Mutating a minibinder against a Desulfovibrio SPOR domain-containing protein

The target, a SPOR domain-containing protein from Desulfovibrio: ASNARNAATPSAAQNQGQAPGATATQEQLYDYVFQAAAFKGEDDANRLRKRLEGRGLRTRLQKSGKVQLVMINLRGTERDADNLREELKRMKLGAPIQTSKKAVPGKSRKTAR

The starting minibinder, 75 residues long: NSFLNANGGPQVYIDKERMVLGLALDGKTIAEVDLRENTTDEALAKFRAALERHAAELGVPVDEIEEFARDMLSD

The two are predicted to dock like this:
């Protein structure tokens, strides 16, 4: 039987046995937080932050003790998060640490209106 | 130079919701130390022991990573 679209599963419409071609594909949106880097100095941290923001990424500094953490906030699909990880590796920053991944309630890629 | 995490090197983090001090390589956790059941000094000692266990793969002197973790825990 066809399933309702669960957030993580690509599937046909809710009705039985068919993949209606008119149903838009939905991908679950998440709010991710990543730790991209850690610096002892704020100037070096902001330099990286500006570099990341120049690539369209949303960043902030988070202080932990004497250390400045460069954090990236991403609202997107799992594919968007994978693309971010690959981009950071290409920039020679290594894979970031995911510190949060929370489903955006009632929000998927919008398909109407 | 105080950039830890560069080029896929070791990473130190604190997860305040789970209250752990963590060590990761290339985004994957390899050790965590509980911050609820340890004083800061006890946690750093256990973290140091984890650093020693993984020393061959870290690529950065253990003392440097421990200092970074100590700085992250200081208030």
């Amino acid at each position: 039987a066809s399933n309702a679209r669960n957030a993580a599963t690509p599937s046909a419409a809710q009705n039985q046995g068919q993949a209606p071609g008119a149903t838009a594909t939905q991908e679950q949106l998440y709010d991710y937080v990543f730790q991209a880097a850690a610096f002892k100095g704020e100037d070096d941290a902001n330099r990286l932050r500006k570099r990341l923001e120049g690539r369209g990424l949303r960043t902030r500094l988070q202080k932990s003790g004497k250390v400045q953490l460069v954090m990236i906030n991403l609202r997107g699909t799992e594919r968007d998060a994978d693309n971010l990880r690959e981009e950071l590796k290409r920039m020679k920053l290594g894979a970031p640490i995911q510190t949060s991944k929370k489903a955006v309630p009632g929000k998927s890629r919008k398909t109407a209106r | 130079n105080s950039f830890l995490n560069a080029n896929g090197g070791p990473q130190v983090y604190i997860d305040k919701e789970r209250m752990v001090l963590g060590l990761a390589l290339d985004g994957k956790t390899i050790a965590e130390v509980d911050l609820r059941e340890n004083t800061t000094d006890e946690a750093l000692a256990k973290f140091r022991a984890a650093l020693e266990r993984h020393a061959a793969e870290l690529g950065v002197p253990v003392d440097e990573i421990e200092e970074f973790a100590r700085d992250m825990l200081s208030d």

The site on the target centred on a strand running from Q35 through A36, A37 and A38 to F39, followed by K40, G41 and the helical D44. It also took in a turn and its flanking strands from S64 to L69, and a loop from K92 leading into I97. The starting binder met this surface with its N-terminal loop, its first strand and its second helix.

No binding was measured, and every structure and outcome described here was computed. Each design added mutations to the parent sequence, meaning the best binder up to that point.

Design 1. Grafting E67→K + M72→L onto the starting sequence greatly loosened its predicted grip. Binder E67 had formed a salt bridge with target K40, while M72 lay against target V67 and L69. The mutant could not be placed reliably on the target. Charge repulsion and a poorly fitting branched leucine were both plausible causes.

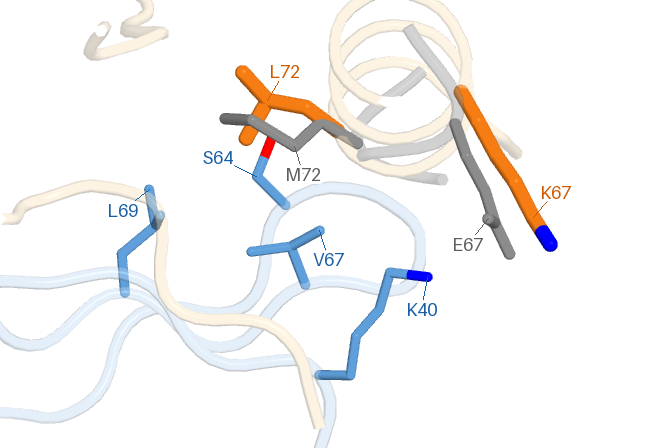
M72→L and E67→K near target K40, S64, V67 and L69, with old side chains gray, new ones orange and target residues blue. Each close-up shows one of several predicted models, with close polar atoms joined by dashes; the text counts only contacts that most of the models share.

Design 2. With F3→L + E37→D + D71→L installed, the design was predicted to be a superior binder, and it became the parent sequence. L3 touched target A37 and F39 as phenylalanine had, and binder position 37 made no lasting contact. L71 gave up aspartate's salt bridge to target K40 but packed against K40 and K66, keeping the backbone hydrogen bond to K66. Lysine has a long hydrocarbon stem, which may have suited leucine, although no mutation was tested alone.

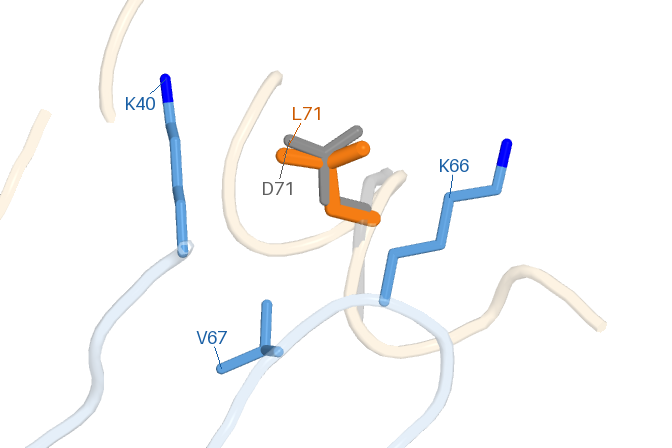
D71→L beside target K40, K66 and V67.

Design 3. With L35→M + S74→E, predicted affinity rose, and both mutations were carried forward. Binder S74 had only grazed target G65 and K66, whereas the longer, negative glutamate lay against K66 and formed a salt bridge. Binder N5 also gained a backbone hydrogen bond to target G94. E74 offered the more direct explanation, since binder position 35 had no stable target contact.

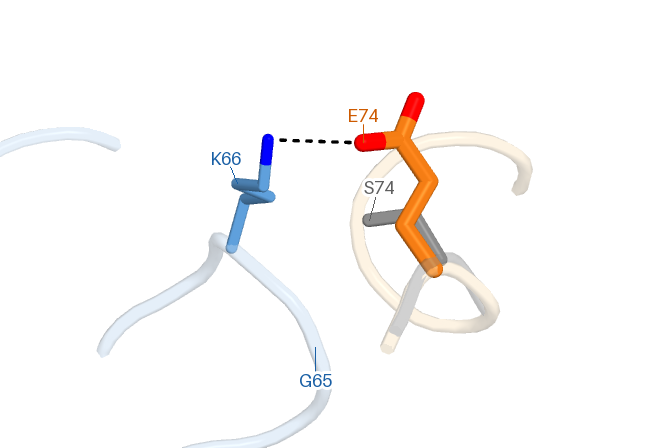
S74→E beside target G65 and K66.

Design 4. A24→L + M72→S was strongly unfavorable for predicted binding. Binder A24, on the second strand, had rested on target I97, and M72 on target S64, V67 and L69. No dependable binding mode emerged. Small, polar serine probably could not replace methionine on that nonpolar patch, though extra bulk at position 24 may also have mattered.

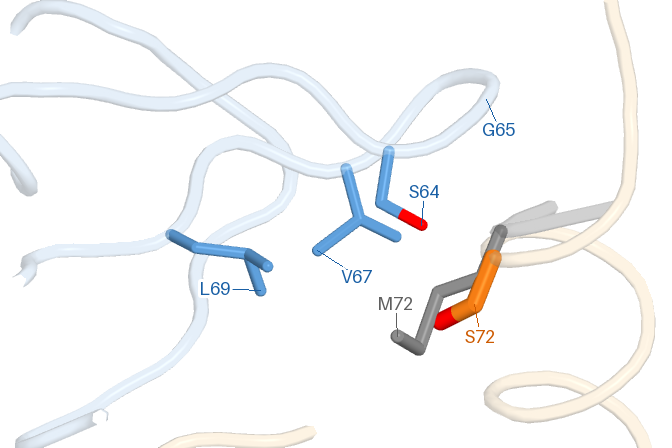
M72→S among target S64, G65, V67 and L69.

Design 5. Adding Q11→L + V12→M to the parent sequence made its modelled hold much weaker. Binder Q11 had hydrogen-bonded to the backbone and side chain of target Q35. Leucine lay against target A37, P96 and I97 but lacked the amide for those bonds, a likely cost. M12 kept valine's backbone bond to target Q35, while the salt bridge from binder E67 to target K40 disappeared.

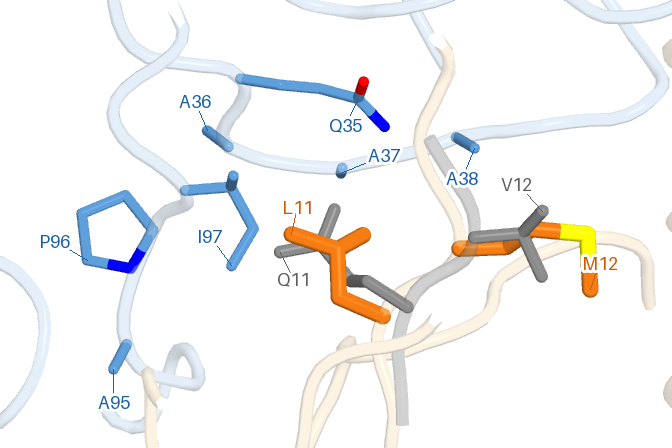
Q11→L and V12→M beside target Q35 to A38 and A95 to I97.

Design 6. Carrying L23→A + T39→S, the design proved a better binder in the prediction and became the parent sequence. Neither position touched the target steadily, before or after. Elsewhere, binder S2 gained hydrogen bonds to target K40 and D44, and N5 left target G94 and A95 and packed on A37. The mutations may have acted indirectly, by adjusting how the binder presented its N-terminal loop.

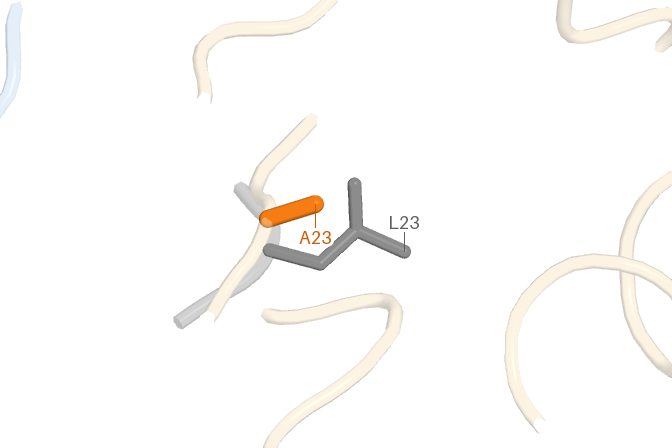
L23→A, with no target residue near enough to be drawn.

Design 7. With A24→L + F68→E, computed affinity fell sharply. Binder F68 had covered target A38, F39, K40 and V67, but glutamate only skimmed A38 and V67, and the neighboring E67 lost its salt bridge. L24 made fuller contact with target I97 than alanine had. The likelier problem was therefore the exchange of a broad ring for a charge on a largely nonpolar surface.

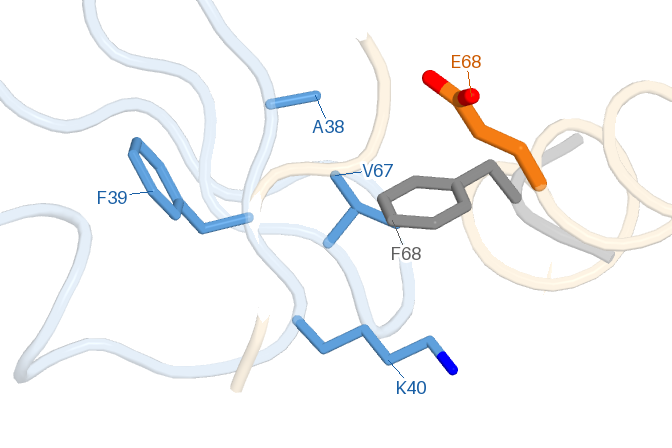
F68→E facing target A38, F39, K40 and V67.

Design 8. L3→W + F68→I was predicted to be highly unfavorable for binding. Where binder L3 had touched target A37 and F39, tryptophan touched F39 and L93, and nearby N5 and N7 lost hydrogen bonds to the target backbone. I68 scarcely reached target V67. This suggested that hydrophobicity alone was insufficient at position 68, although the bulky tryptophan may also have displaced the loop.

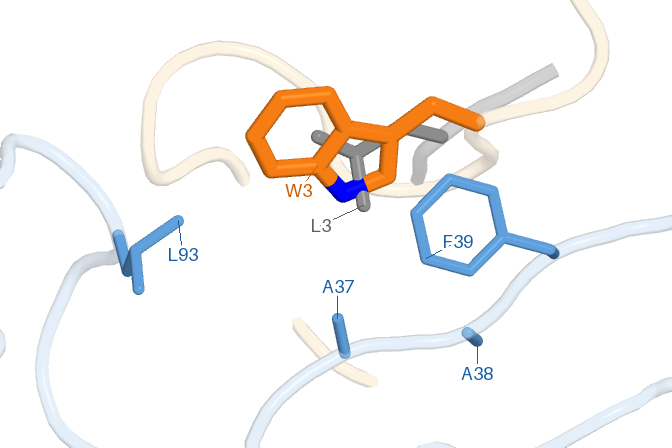
L3→W beside target A37, A38, F39 and L93.

Design 9. Grafting N1→Q + N5→S + F68→Q onto the parent sequence loosened its predicted grip. Binder N5 had hydrogen-bonded to the target backbone at A36, A38 and L93, but the shorter serine reached only A38. Q68 lost nearly all the ring's packing. Q1 made backbone hydrogen bonds to target K40 and D44 while binder S2 lost its bonds to them, so the loop appeared to have shifted.

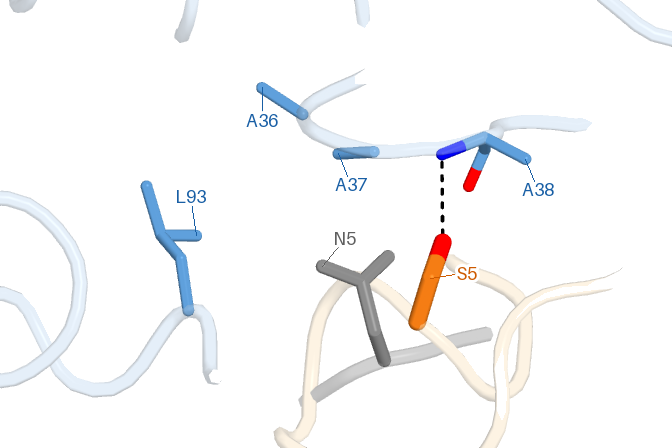
N5→S beside target A36, A37, A38 and L93.

Design 10. With N1→W + N5→K + A24→N installed, the binder was expected to be far inferior. W1 and N24 packed on target A38 and I97 respectively, from positions previously in marginal contact. However, K5 retained only the hydrogen bond to target L93, and binder S2 let go of target K40 and D44. The added packing apparently did not repay the disrupted hydrogen bonding.

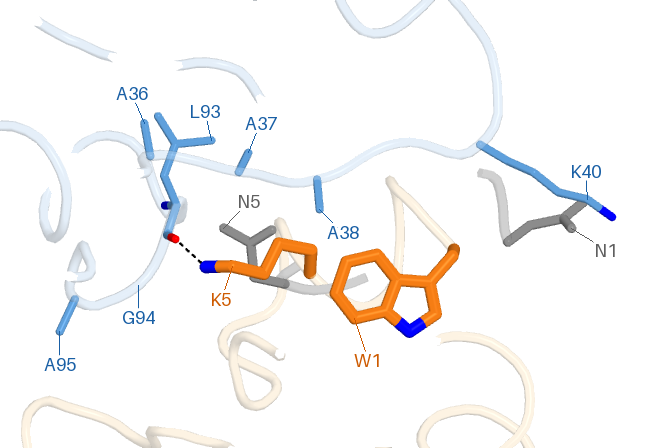
N5→K and N1→W near target A36 to A38, K40 and L93 to A95.

Design 11. With Q11→S + A24→N, predicted affinity dropped steeply. Binder Q11 had hydrogen-bonded to target Q35 and A36 and leaned on I97, which A24 only brushed. Serine was probably too short to take over, but the mutant's placement was too uncertain to confirm this.

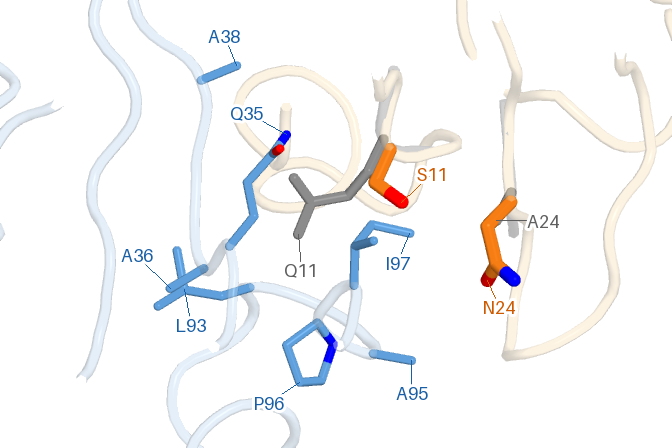
Q11→S and A24→N laid onto the parent's pose, near target Q35, A36 and I97.

Design 12. A6→L + Y13→F was unfavorable for modelled binding. Binder position 6 still just grazed target K92, and F13 rested on target I97 as tyrosine had, so the direct contacts did not explain the result. Hydrogen bonds from binder N5 to target A38 and from binder G8 to target K92 were lost, possibly reflecting a disturbed loop.

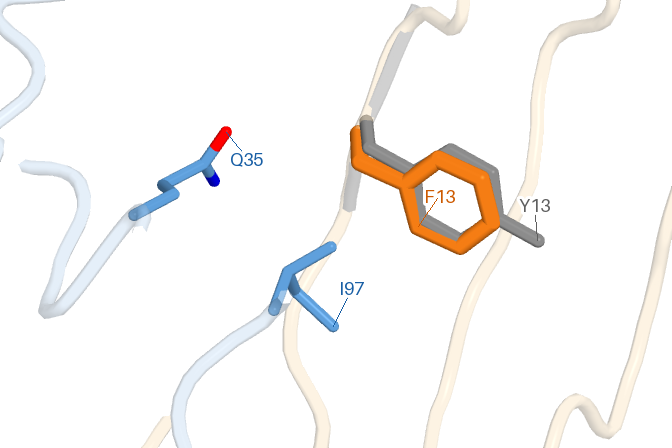
Y13→F beside target Q35 and I97.

Design 13. Introducing S2→T + M72→I + E74→K greatly weakened the predicted hold on the target. Binder S2 had bonded to target K40 and D44, M72 had covered target S64, V67 and L69, and E74 had lain against target K66. The model found no trustworthy arrangement. Branching close to the backbone at positions 2 and 72, or a positive charge beside K66, could each have contributed.

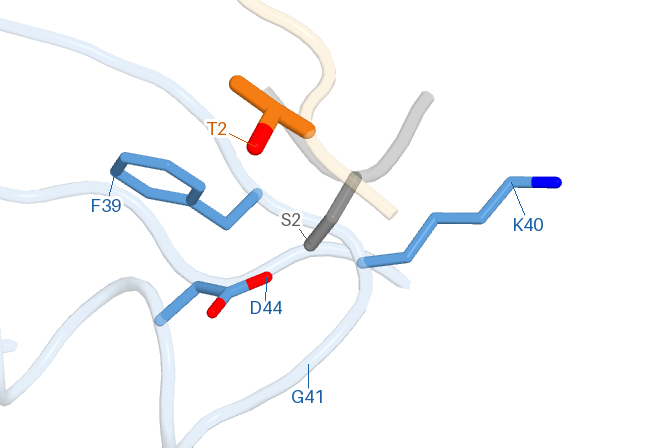
S2→T near target F39, K40, G41 and D44.

Design 14. With S2→E + F68→Y + L71→Y in place, the design was a much poorer binder in the prediction. E2 bonded to the backbone of target G41 instead of to D44, and Y71 preserved leucine's contacts. Y68 packed only on target A38, losing F39, K40 and V67, while binder Q11 lost its bonds to target Q35. Even an added hydroxyl at position 68 may have been disruptive, though its effect was not isolated.

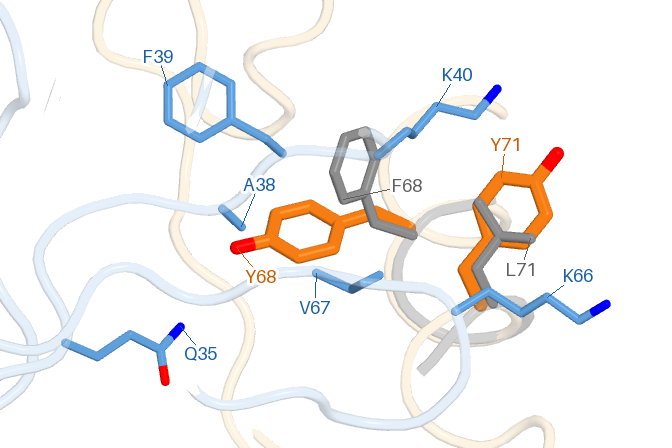
L71→Y and F68→Y near target A38, F39, K40, K66 and V67.

Design 15. With N1→E + E67→W, computed affinity fell a long way. E1 remained at the fringe of the site, now near the like-charged target D44. W67 could not replace glutamate's salt bridge and hardly met target K40. Binder S2 and L4 also lost their hydrogen bonds to the target, suggesting damage at both the loop and the helix.

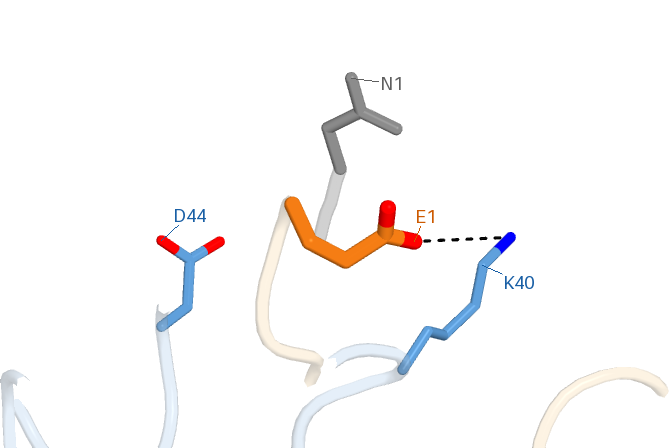
N1→E near target K40 and D44.

Design 16. Q11→H + Y13→Q was very unfavorable for predicted binding. H11 kept the hydrogen bond to target A36 and added others to L93 and A95, but lacked glutamine's bonds to Q35. Binder Q13 still touched target I97, though without an aromatic face. The new bonds seemingly could not offset the loss of the Q35 bonds, the ring, or both.

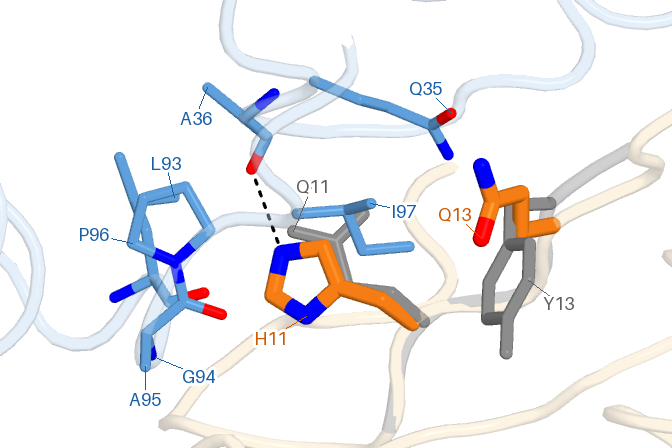
Q11→H and Y13→Q beside target Q35, A36 and L93 to I97.

Design 17. Placing L71→D + M72→Q in the parent sequence severely loosened its modelled grip and left no reliable pose. Binder L71 had packed on target K40 and K66, and M72 on target S64, V67 and L69. Aspartate at 71 had been compatible with docking in the starting binder, so suspicion fell more on glutamine, similar to methionine in length but polar.

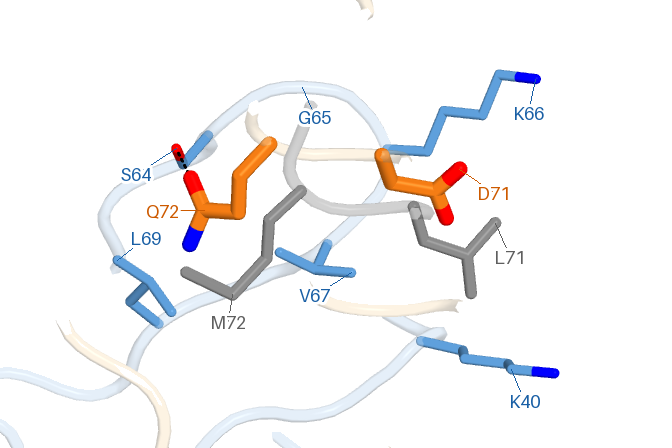
M72→Q and L71→D near target K40, S64 to V67 and L69.

Design 18. Bearing Q11→R + Y13→H, the binder was predicted to be much inferior. Both positions still touched target I97, but R11 bonded to the target backbone at A36 and L93 and no longer to Q35. Binder N5 lost its bonds to target A36, A38 and L93, so the long arginine may have competed with it for the same backbone groups.

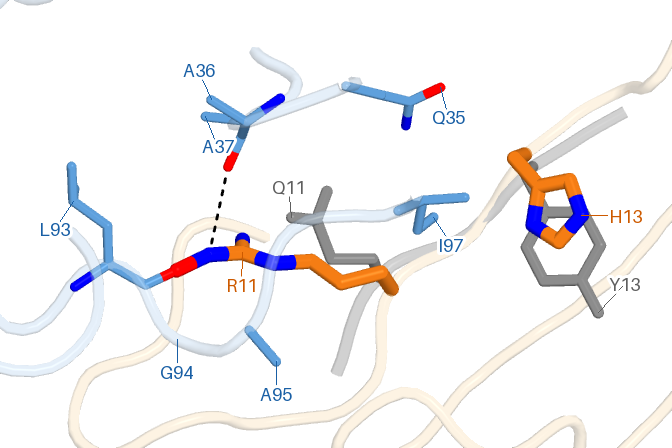
Q11→R and Y13→H near target Q35, A36, L93 and I97.

Design 19. With N7→H + V12→M + L71→T, expected affinity fell greatly, and the binder's position became uncertain. Binder N7 and V12 had used their backbones to bond to target K92 and Q35 respectively, while L71 had lain along target K40 and K66. Threonine probably offered those lysines less surface, but V12→M had also featured in design 5, and the cause remained unresolved.

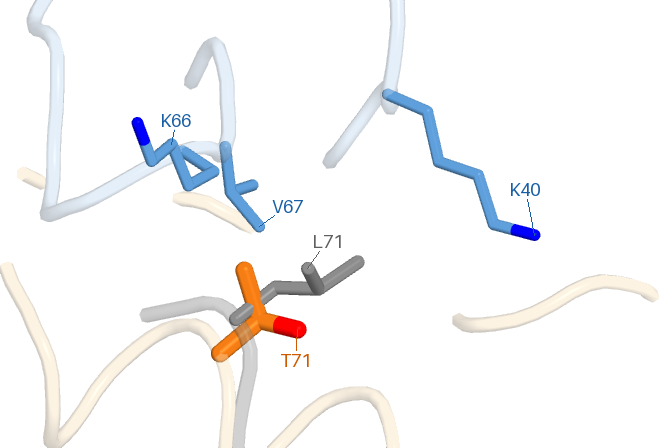
L71→T laid onto the parent's pose, beside target K40, K66 and V67.

The best sequence overall was design 6, which carried F3→L + L23→A + L35→M + E37→D + T39→S + D71→L + S74→E. It was predicted to bind far better than the starting binder, with a confidently modelled interface.

Its sequence: NSLLNANGGPQVYIDKERMVLGAALDGKTIAEVDMRDNSTDEALAKFRAALERHAAELGVPVDEIEEFARLMLED

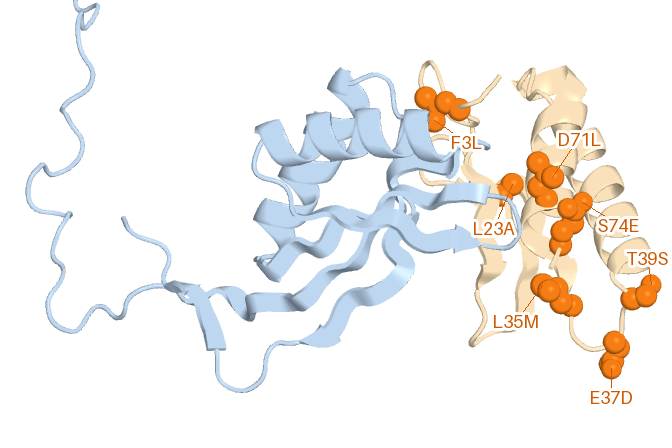
The final complex, with the target pale blue, the binder pale orange and side chains that differ from the start as orange spheres.

On the binder's second helix, the predictions favored closely fitted nonpolar side chains: phenylalanine at 68 over target A38, F39, K40 and V67, flexible methionine at 72 against target V67 and L69, and leucine at 71 along target K40 and K66. Glutamates flanked this patch. Binder E67 formed a salt bridge with target K40, while E74 touched target K66, without the salt bridge seen in design 3.

Along the target's Q35 to K40 stretch, the predictions favored neutral polar side chains of suitable reach. Binder N5 bonded to the target backbone at A36, A38 and L93, Q11 to target Q35 and A36, and S2 to target K40 and D44. Backbone bonds from binder L4, N7, G8 and V12 supported them, as did L3 against target A37 and F39 and Y13 against target I97. Positions away from the interface also mattered, as the pair L23→A + T39→S showed.

The predictions argued against replacing binder N5, Q11, F68 or M72, even with similar residues, against removing the acid at 67, and against setting positive charges opposite the target's lysines. Because every design changed more than one residue, these preferences were inferences from combined mutations.